The target is an L,D-TPase catalytic domain-containing protein from Hungatella: MNEDRAVRPQERTDGPEEKGPGIGLKDKNTEKAEAKQENAGEQKNAGEQELMGNIAAASETDSLILVVGQGGADISLSYHTKNEEGIWTEEFETMGRYGKNGATDDKKEGDKKTPLGTYRFTMAFGVKENPGSILPYHRLTDTDYWVDDPESSHYNRLVDSRSTKKDWKSAEHMAAMVPFYHYGLALDYNSDCVPGNGSAIFLHCMNGTADTGTSGCVKVPEEYMKKLVTSVDEDTRIVIVSDISRLEQENGR
The binder is a 67-residue minibinder, and its starting design is: MKIDVERYRGMTVNELDRAEMLLNVEITATAPSPEEQEEGLRRLAEIFDELSPEAMRRDAARRARRR
Every structure and every binding effect described here is computed, not measured, and any of them could be mistaken.

Problem: The first working design is the starting design itself. R62 lies late in helix 2 and R66 in the loop at the chain's end. What happens with R62Q/R66E, which removes two positive charges and adds a negative one?

Solution: Predicted affinity is about the same, so the working design stays as it is. R66 had formed a salt bridge with the target's E151, and R62 had only grazed that residue; Q62 and E66 have no steady contact with the target. The E151 contact, at the binder's tail, probably contributes little.

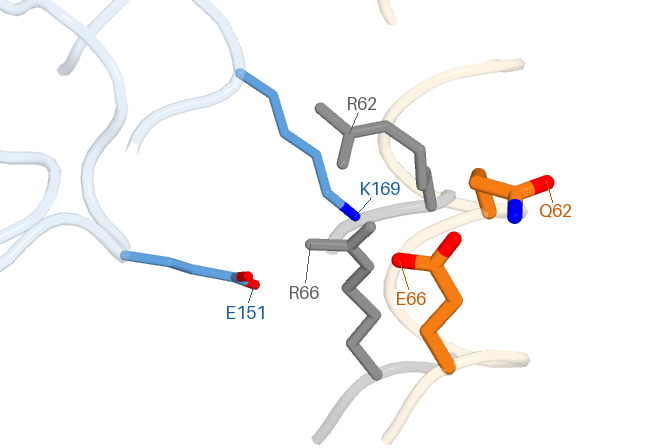
R62Q and R66E near the target's E151 and K169, with the old side chains gray, the new ones orange and the target's residues blue. Throughout, dashed lines are the polar contacts of just the one model drawn; only those that persist from model to model count as bonds in the text.

Problem: V13 is near the start of helix 1, and S52 is in helix 2. How does V13T/S52D compare with the working design?

Solution: It comes out ahead in the prediction, and both replacements are carried forward. T13 still rests against the target's G110, as V13 did. S52 had lain against the target's K112, which D52 only brushes, but the binder's neighboring D49 now adds a salt bridge to K112. The R66 salt bridge to E151 disappears. More negative charge near a lysine is a plausible reason for the gain, though the round doesn't separate the two replacements.

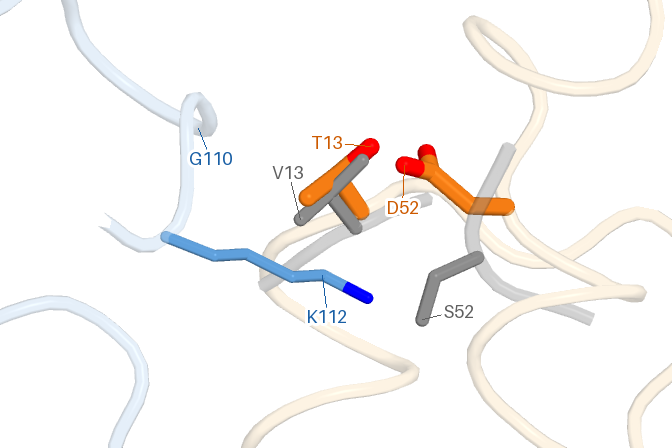
V13T and S52D beside the target's G110 and K112.

Problem: D49 now has salt bridges to two target lysines, K100 and K112. D59 sits further along helix 2, away from the target. What does D49Q/D59N do?

Solution: The pair outperforms the working design in silico and becomes part of it. Q49 gives up both salt bridges, but it lies against K100 and hydrogen-bonds to the target's N101 and K112. D52 now settles against K112 as well. N59, like D59, has no steady contact. Perhaps the longer, neutral glutamine suits this mixed polar patch better, but the round can't assign the gain to either replacement.

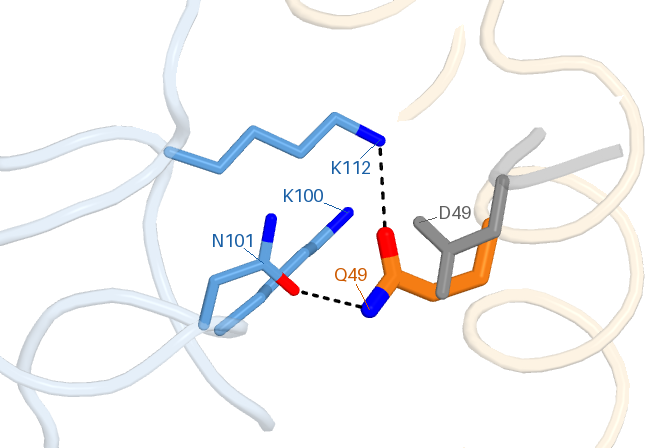
D49Q beside the target's K100, N101 and K112.

Problem: E20 and T28 both belong to helix 1, T28 toward its far end. Does E20Q/T28V help or hurt?

Solution: Predicted affinity is lower, and the working design is kept. T28 had hydrogen-bonded to the target's N207 and rested against it; V28 merely skims A210. The binder's N24 also loses its hydrogen bond to N207 and its contact with F180. At position 20, the salt bridge to K100 shrinks to a light touch, while D17 picks up a salt bridge to that lysine. Valine's inability to hydrogen-bond with N207 is a likely part of the cost.

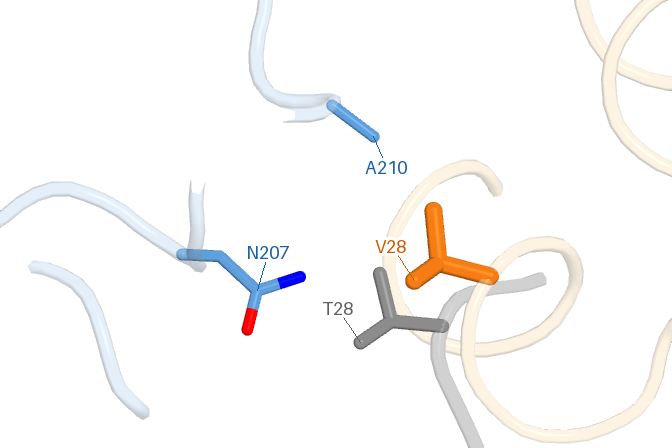
T28V near the target's N207 and A210.

Problem: A45 and Q49 both face the target from helix 2. What if both grow larger, and one becomes charged, in A45V/Q49R?

Solution: The variant underperforms in silico and is dropped. V45 still sits against the target's T212, much as A45 did. R49, however, loses everything Q49 had with K100, N101 and K112, and D52 no longer lies against K112. Arginine is probably repelled by the two lysines, although A45V could share the blame.

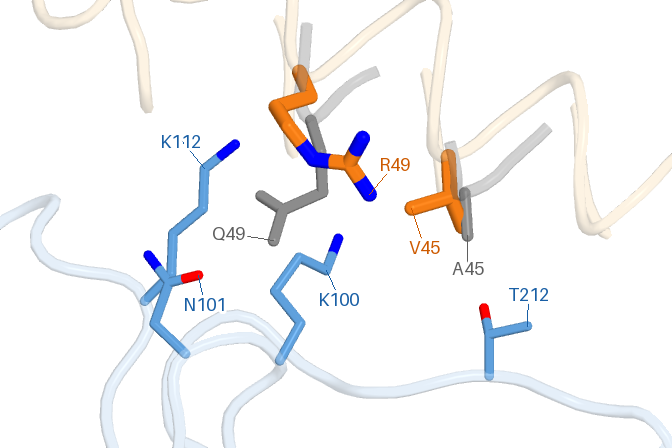
A45V and Q49R near the target's K100, N101, K112 and T212.

Problem: T13 and D17 lie one turn apart on helix 1. How does T13S/D17V fare?

Solution: This one is predicted to destabilize the complex severely, and the working design stands. The model can't place the variant reliably against the target, so there are no new contacts to interpret. Before, T13 rested against G110 and K112, while D17 touched S215 and hydrogen-bonded to it. Valine can't replace that hydrogen bond, which may be the larger loss, but the replacements weren't tried apart.

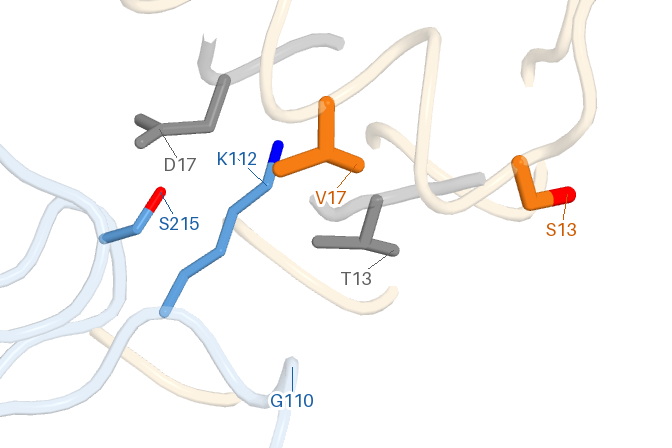
T13S and D17V near the target's G110, K112 and S215, with the variant laid onto the earlier design's pose.

Problem: N14 is in helix 1. Consider N14T/Q49D, which also returns position 49 to its original aspartate.

Solution: Predicted affinity is far lower, and again no dependable placement emerges. N14 had hydrogen-bonded to the target's E109 and D148, and Q49 had contacted K100, N101 and K112. Since an earlier working design carried D49, N14T is the stronger suspect. Threonine, being shorter, may not reach both acidic residues, but this remains an inference.

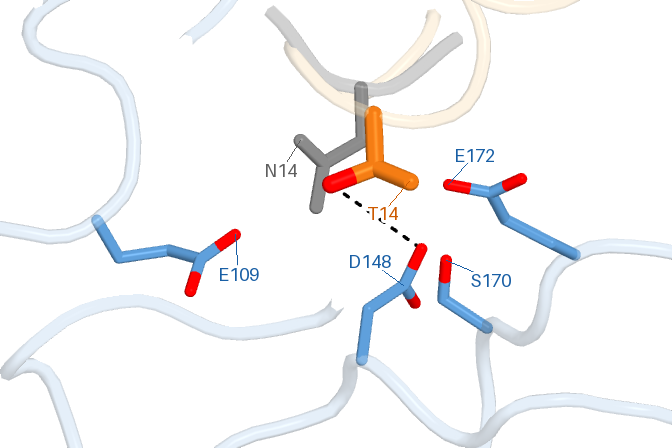
N14T near the target's E109, D148, S170 and E172.

Problem: E20Q returns, this time with P53E, at a helix 2 position without steady target contact. What does E20Q/P53E do?

Solution: It is predicted to stabilize the complex, and both replacements join the working design. Q20 exchanges E20's salt bridge with K100 for a hydrogen bond, while D52 gains a salt bridge to the same lysine. T13's backbone now hydrogen-bonds to K112, and N14's side chain to the backbone of D148. Q49 loses its contact with K100 and its hydrogen bond to K112. E53 touches nothing steadily. Perhaps K100 is served well enough by one charged partner plus one polar one.

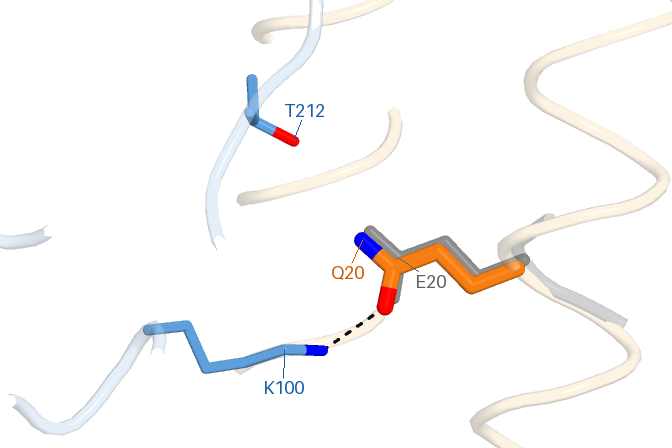
E20Q near the target's K100 and T212.

Problem: R18 and N24 are both on the target-facing side of helix 1. What follows from R18K/N24L?

Solution: Predicted affinity drops sharply, so neither replacement is kept. R18 had paired with the target's D148 and hydrogen-bonded to S170; K18 turns to E172 and M177 instead. N24 had lain against F180 and hydrogen-bonded to N207 and D211, whereas L24 only rests against N207. Leucine has no polar group with which to restore those hydrogen bonds, a probable cause, though R18K also changes the contacts.

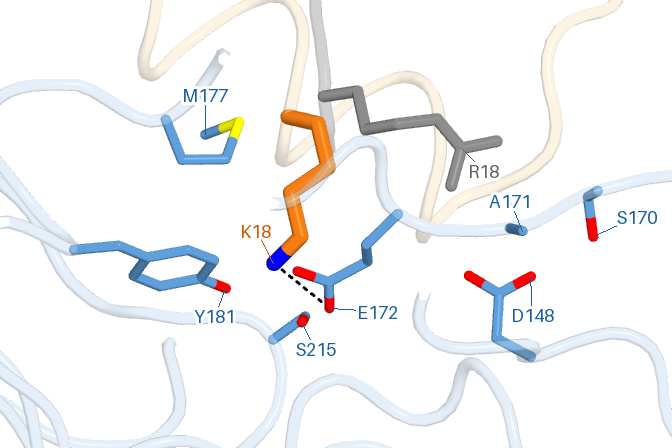
R18K near the target's D148, S170, E172 and M177.

Problem: Now N14 gains a positive charge and R18 loses one. How does N14K/R18V rank?

Solution: It comes out behind in the prediction, and the working design holds. K14 forms a salt bridge with D148 and lies against E109, but N14's hydrogen bonds are gone. V18 only grazes M177, giving up the salt bridge to D148 and the hydrogen bond to S170. Moving the charge to position 14 apparently doesn't compensate for the lost polar contacts.

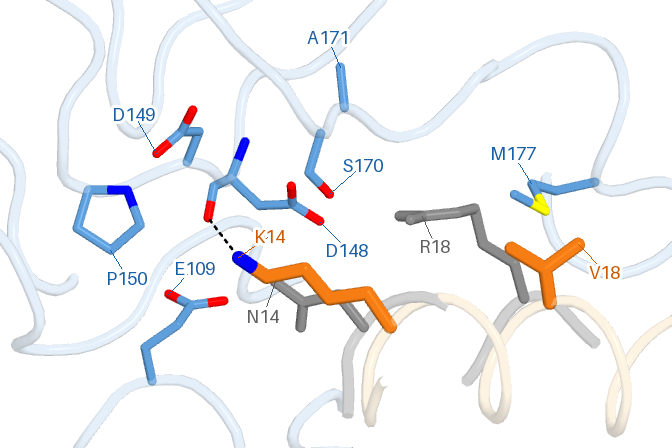
N14K and R18V near the target's E109, D148, S170 and M177.

Problem: T13 becomes longer, and Q37, at the edge of the interface in helix 2, becomes greasy. What does T13Q/Q37I do?

Solution: The loss in predicted affinity is large, and the pair is rejected. Q13 actually gains a hydrogen bond to the backbone of G110, and its own backbone keeps the one to K112. I37 brushes A210 just as Q37 did. Yet the binder's E38, A45 and M56 lose their contacts with A210, T212 and D111. The larger glutamine may push helix 2 out of place; the local contacts alone don't explain the drop.

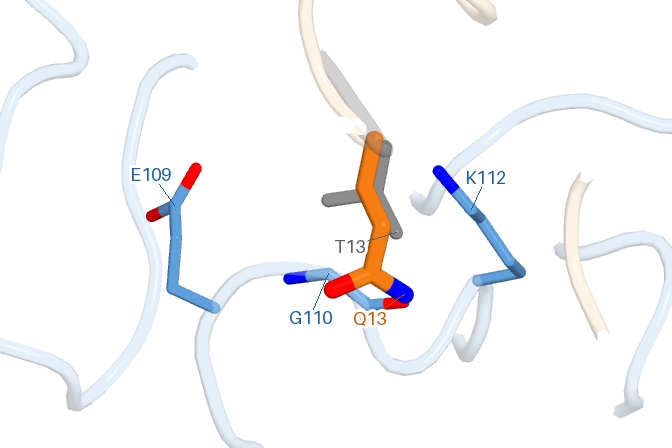
T13Q near the target's E109, G110 and K112.

Problem: What about N24V/Q49Y, a smaller greasy side chain on helix 1 and an aromatic one on helix 2?

Solution: The variant falls far behind in the prediction. V24 loses F180 and has only slight contact with N207 and D211, without N24's hydrogen bonds. Q49 had only brushed K100 and N101, and Y49 has no steady contact. D17 gains a salt bridge to K100, but that evidently isn't enough. Valine's lack of hydrogen bonding is again a reasonable explanation, with Q49Y not excluded.

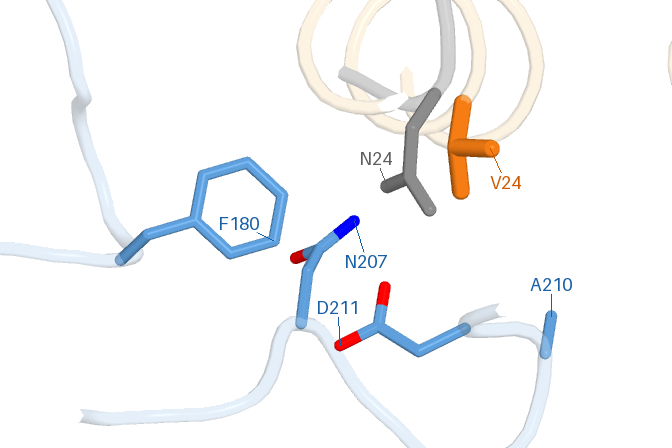
N24V near the target's F180, N207, A210 and D211.

Problem: R18K comes back without a change at N24, paired with R66H in the end loop. Where does R18K/R66H land?

Solution: It roughly ties with the working design, which therefore stays. K18 keeps the salt bridge to D148 and the hydrogen bond to S170, and it also lies against A171, E172 and M177. N14's side chain loses a hydrogen bond to D148, and D17 moves off S215. Position 66 makes no steady contact either way. A positive charge seems to be what matters at position 18, and N24L looks the likelier culprit in the earlier R18K round.

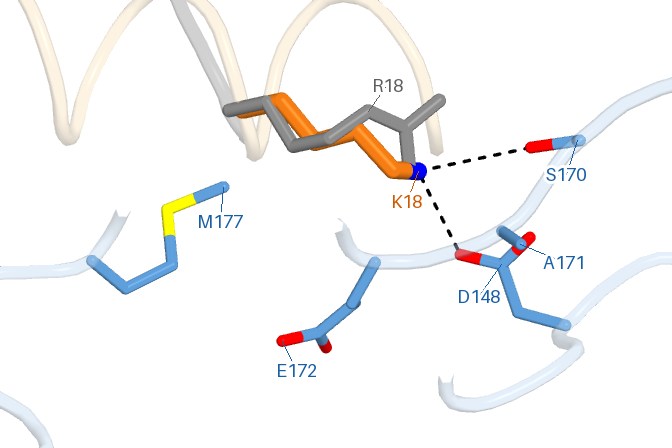
R18K near the target's D148, S170, A171, E172 and M177.

Problem: L22 barely meets the target from helix 1, and A61 doesn't meet it from helix 2. What does making both charged, L22R/A61E, do?

Solution: Predicted affinity is higher, and both replacements are carried forward. L22's faint contact with A176 vanishes, neither new side chain has a steady one, and M21 loses Y181. The contacts don't explain this gain.

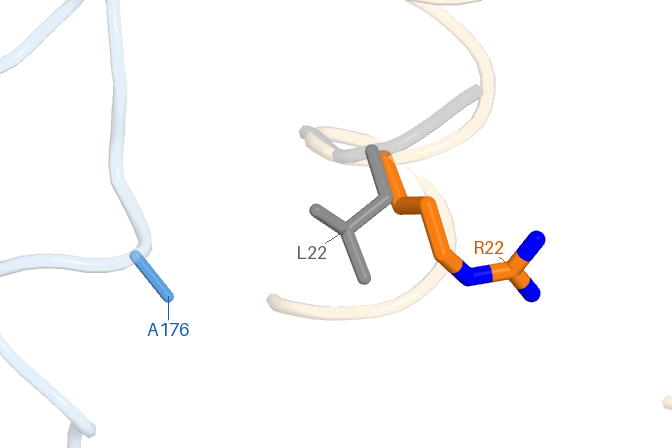
L22R near the target's A176.

Problem: N24Q keeps the same polar group on a longer side chain. With A45K beside it, how does N24Q/A45K do?

Solution: It is predicted to destabilize the complex strongly, so the working design remains. Q24 keeps F180 and a hydrogen bond to D211 but loses the one to N207. K45 just skims T212, which A45 had rested against. Glutamine's extra length may not fit here, though A45K could also contribute.

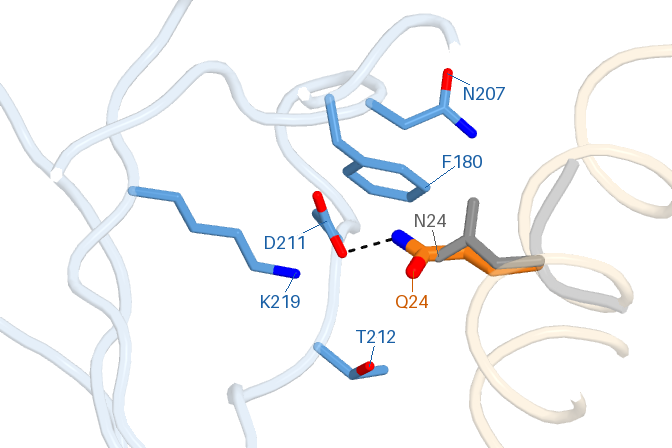
N24Q near the target's F180, N207, D211, T212 and K219.

Problem: Last, two aromatic rings: N24F/L41F, one on each helix. What is the result?

Solution: Predicted affinity is far lower, and neither replacement is kept. F24 lies against N207, A210 and D211, but it loses F180 and both hydrogen bonds. F41 still covers A210, as L41 did. Added aromatic surface doesn't seem to make up for the missing polar contacts.

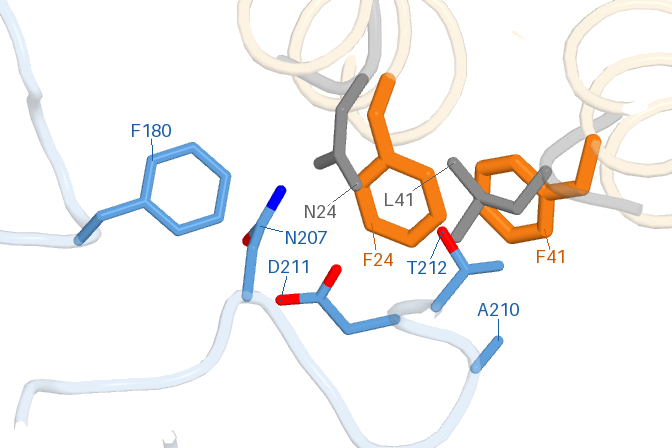
N24F and L41F near the target's F180, N207, A210, D211 and T212.

The best design overall is the one from the L22R/A61E round, with predicted affinity far above the start; it carries V13T, E20Q, L22R, D49Q, S52D, P53E, D59N and A61E: MKIDVERYRGMTTNELDRAQMRLNVEITATAPSPEEQEEGLRRLAEIFQELDEEAMRRNAERRARRR

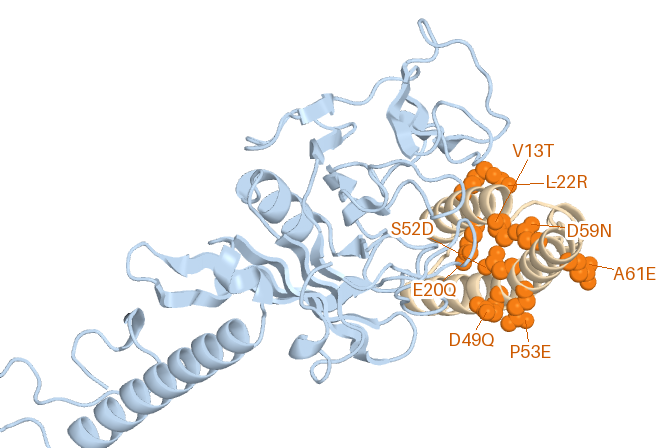
The whole final complex, with the target pale blue, the binder pale orange and the side chains that differ from the start as orange spheres.

What does this target want from a binder? The predictions favor a polar helix 1. Position 24 is the most demanding: asparagine meets F180, N207 and D211, and leucine, valine, glutamine and phenylalanine all fall far behind, though always with a partner. N14 also looks worth keeping beside E109 and D148. Position 18 wants a positive charge for D148, from arginine or lysine. T28 suits N207, and D17 suits S215, though each was tested only in a pair. At position 13, threonine is favored over the serine and glutamine tried.

Helix 2 should offer the lysines K100 and K112 negative or neutral polar partners, such as D52 and Q49, with Q20 helping from helix 1; arginine at position 49 is best avoided. A45 is better left small, and L41 left alone, although neither was tested by itself. The contact with E151 appears dispensable. Finally, some predicted gains came with replacements that hardly touch the target, so contacts alone don't tell the whole story.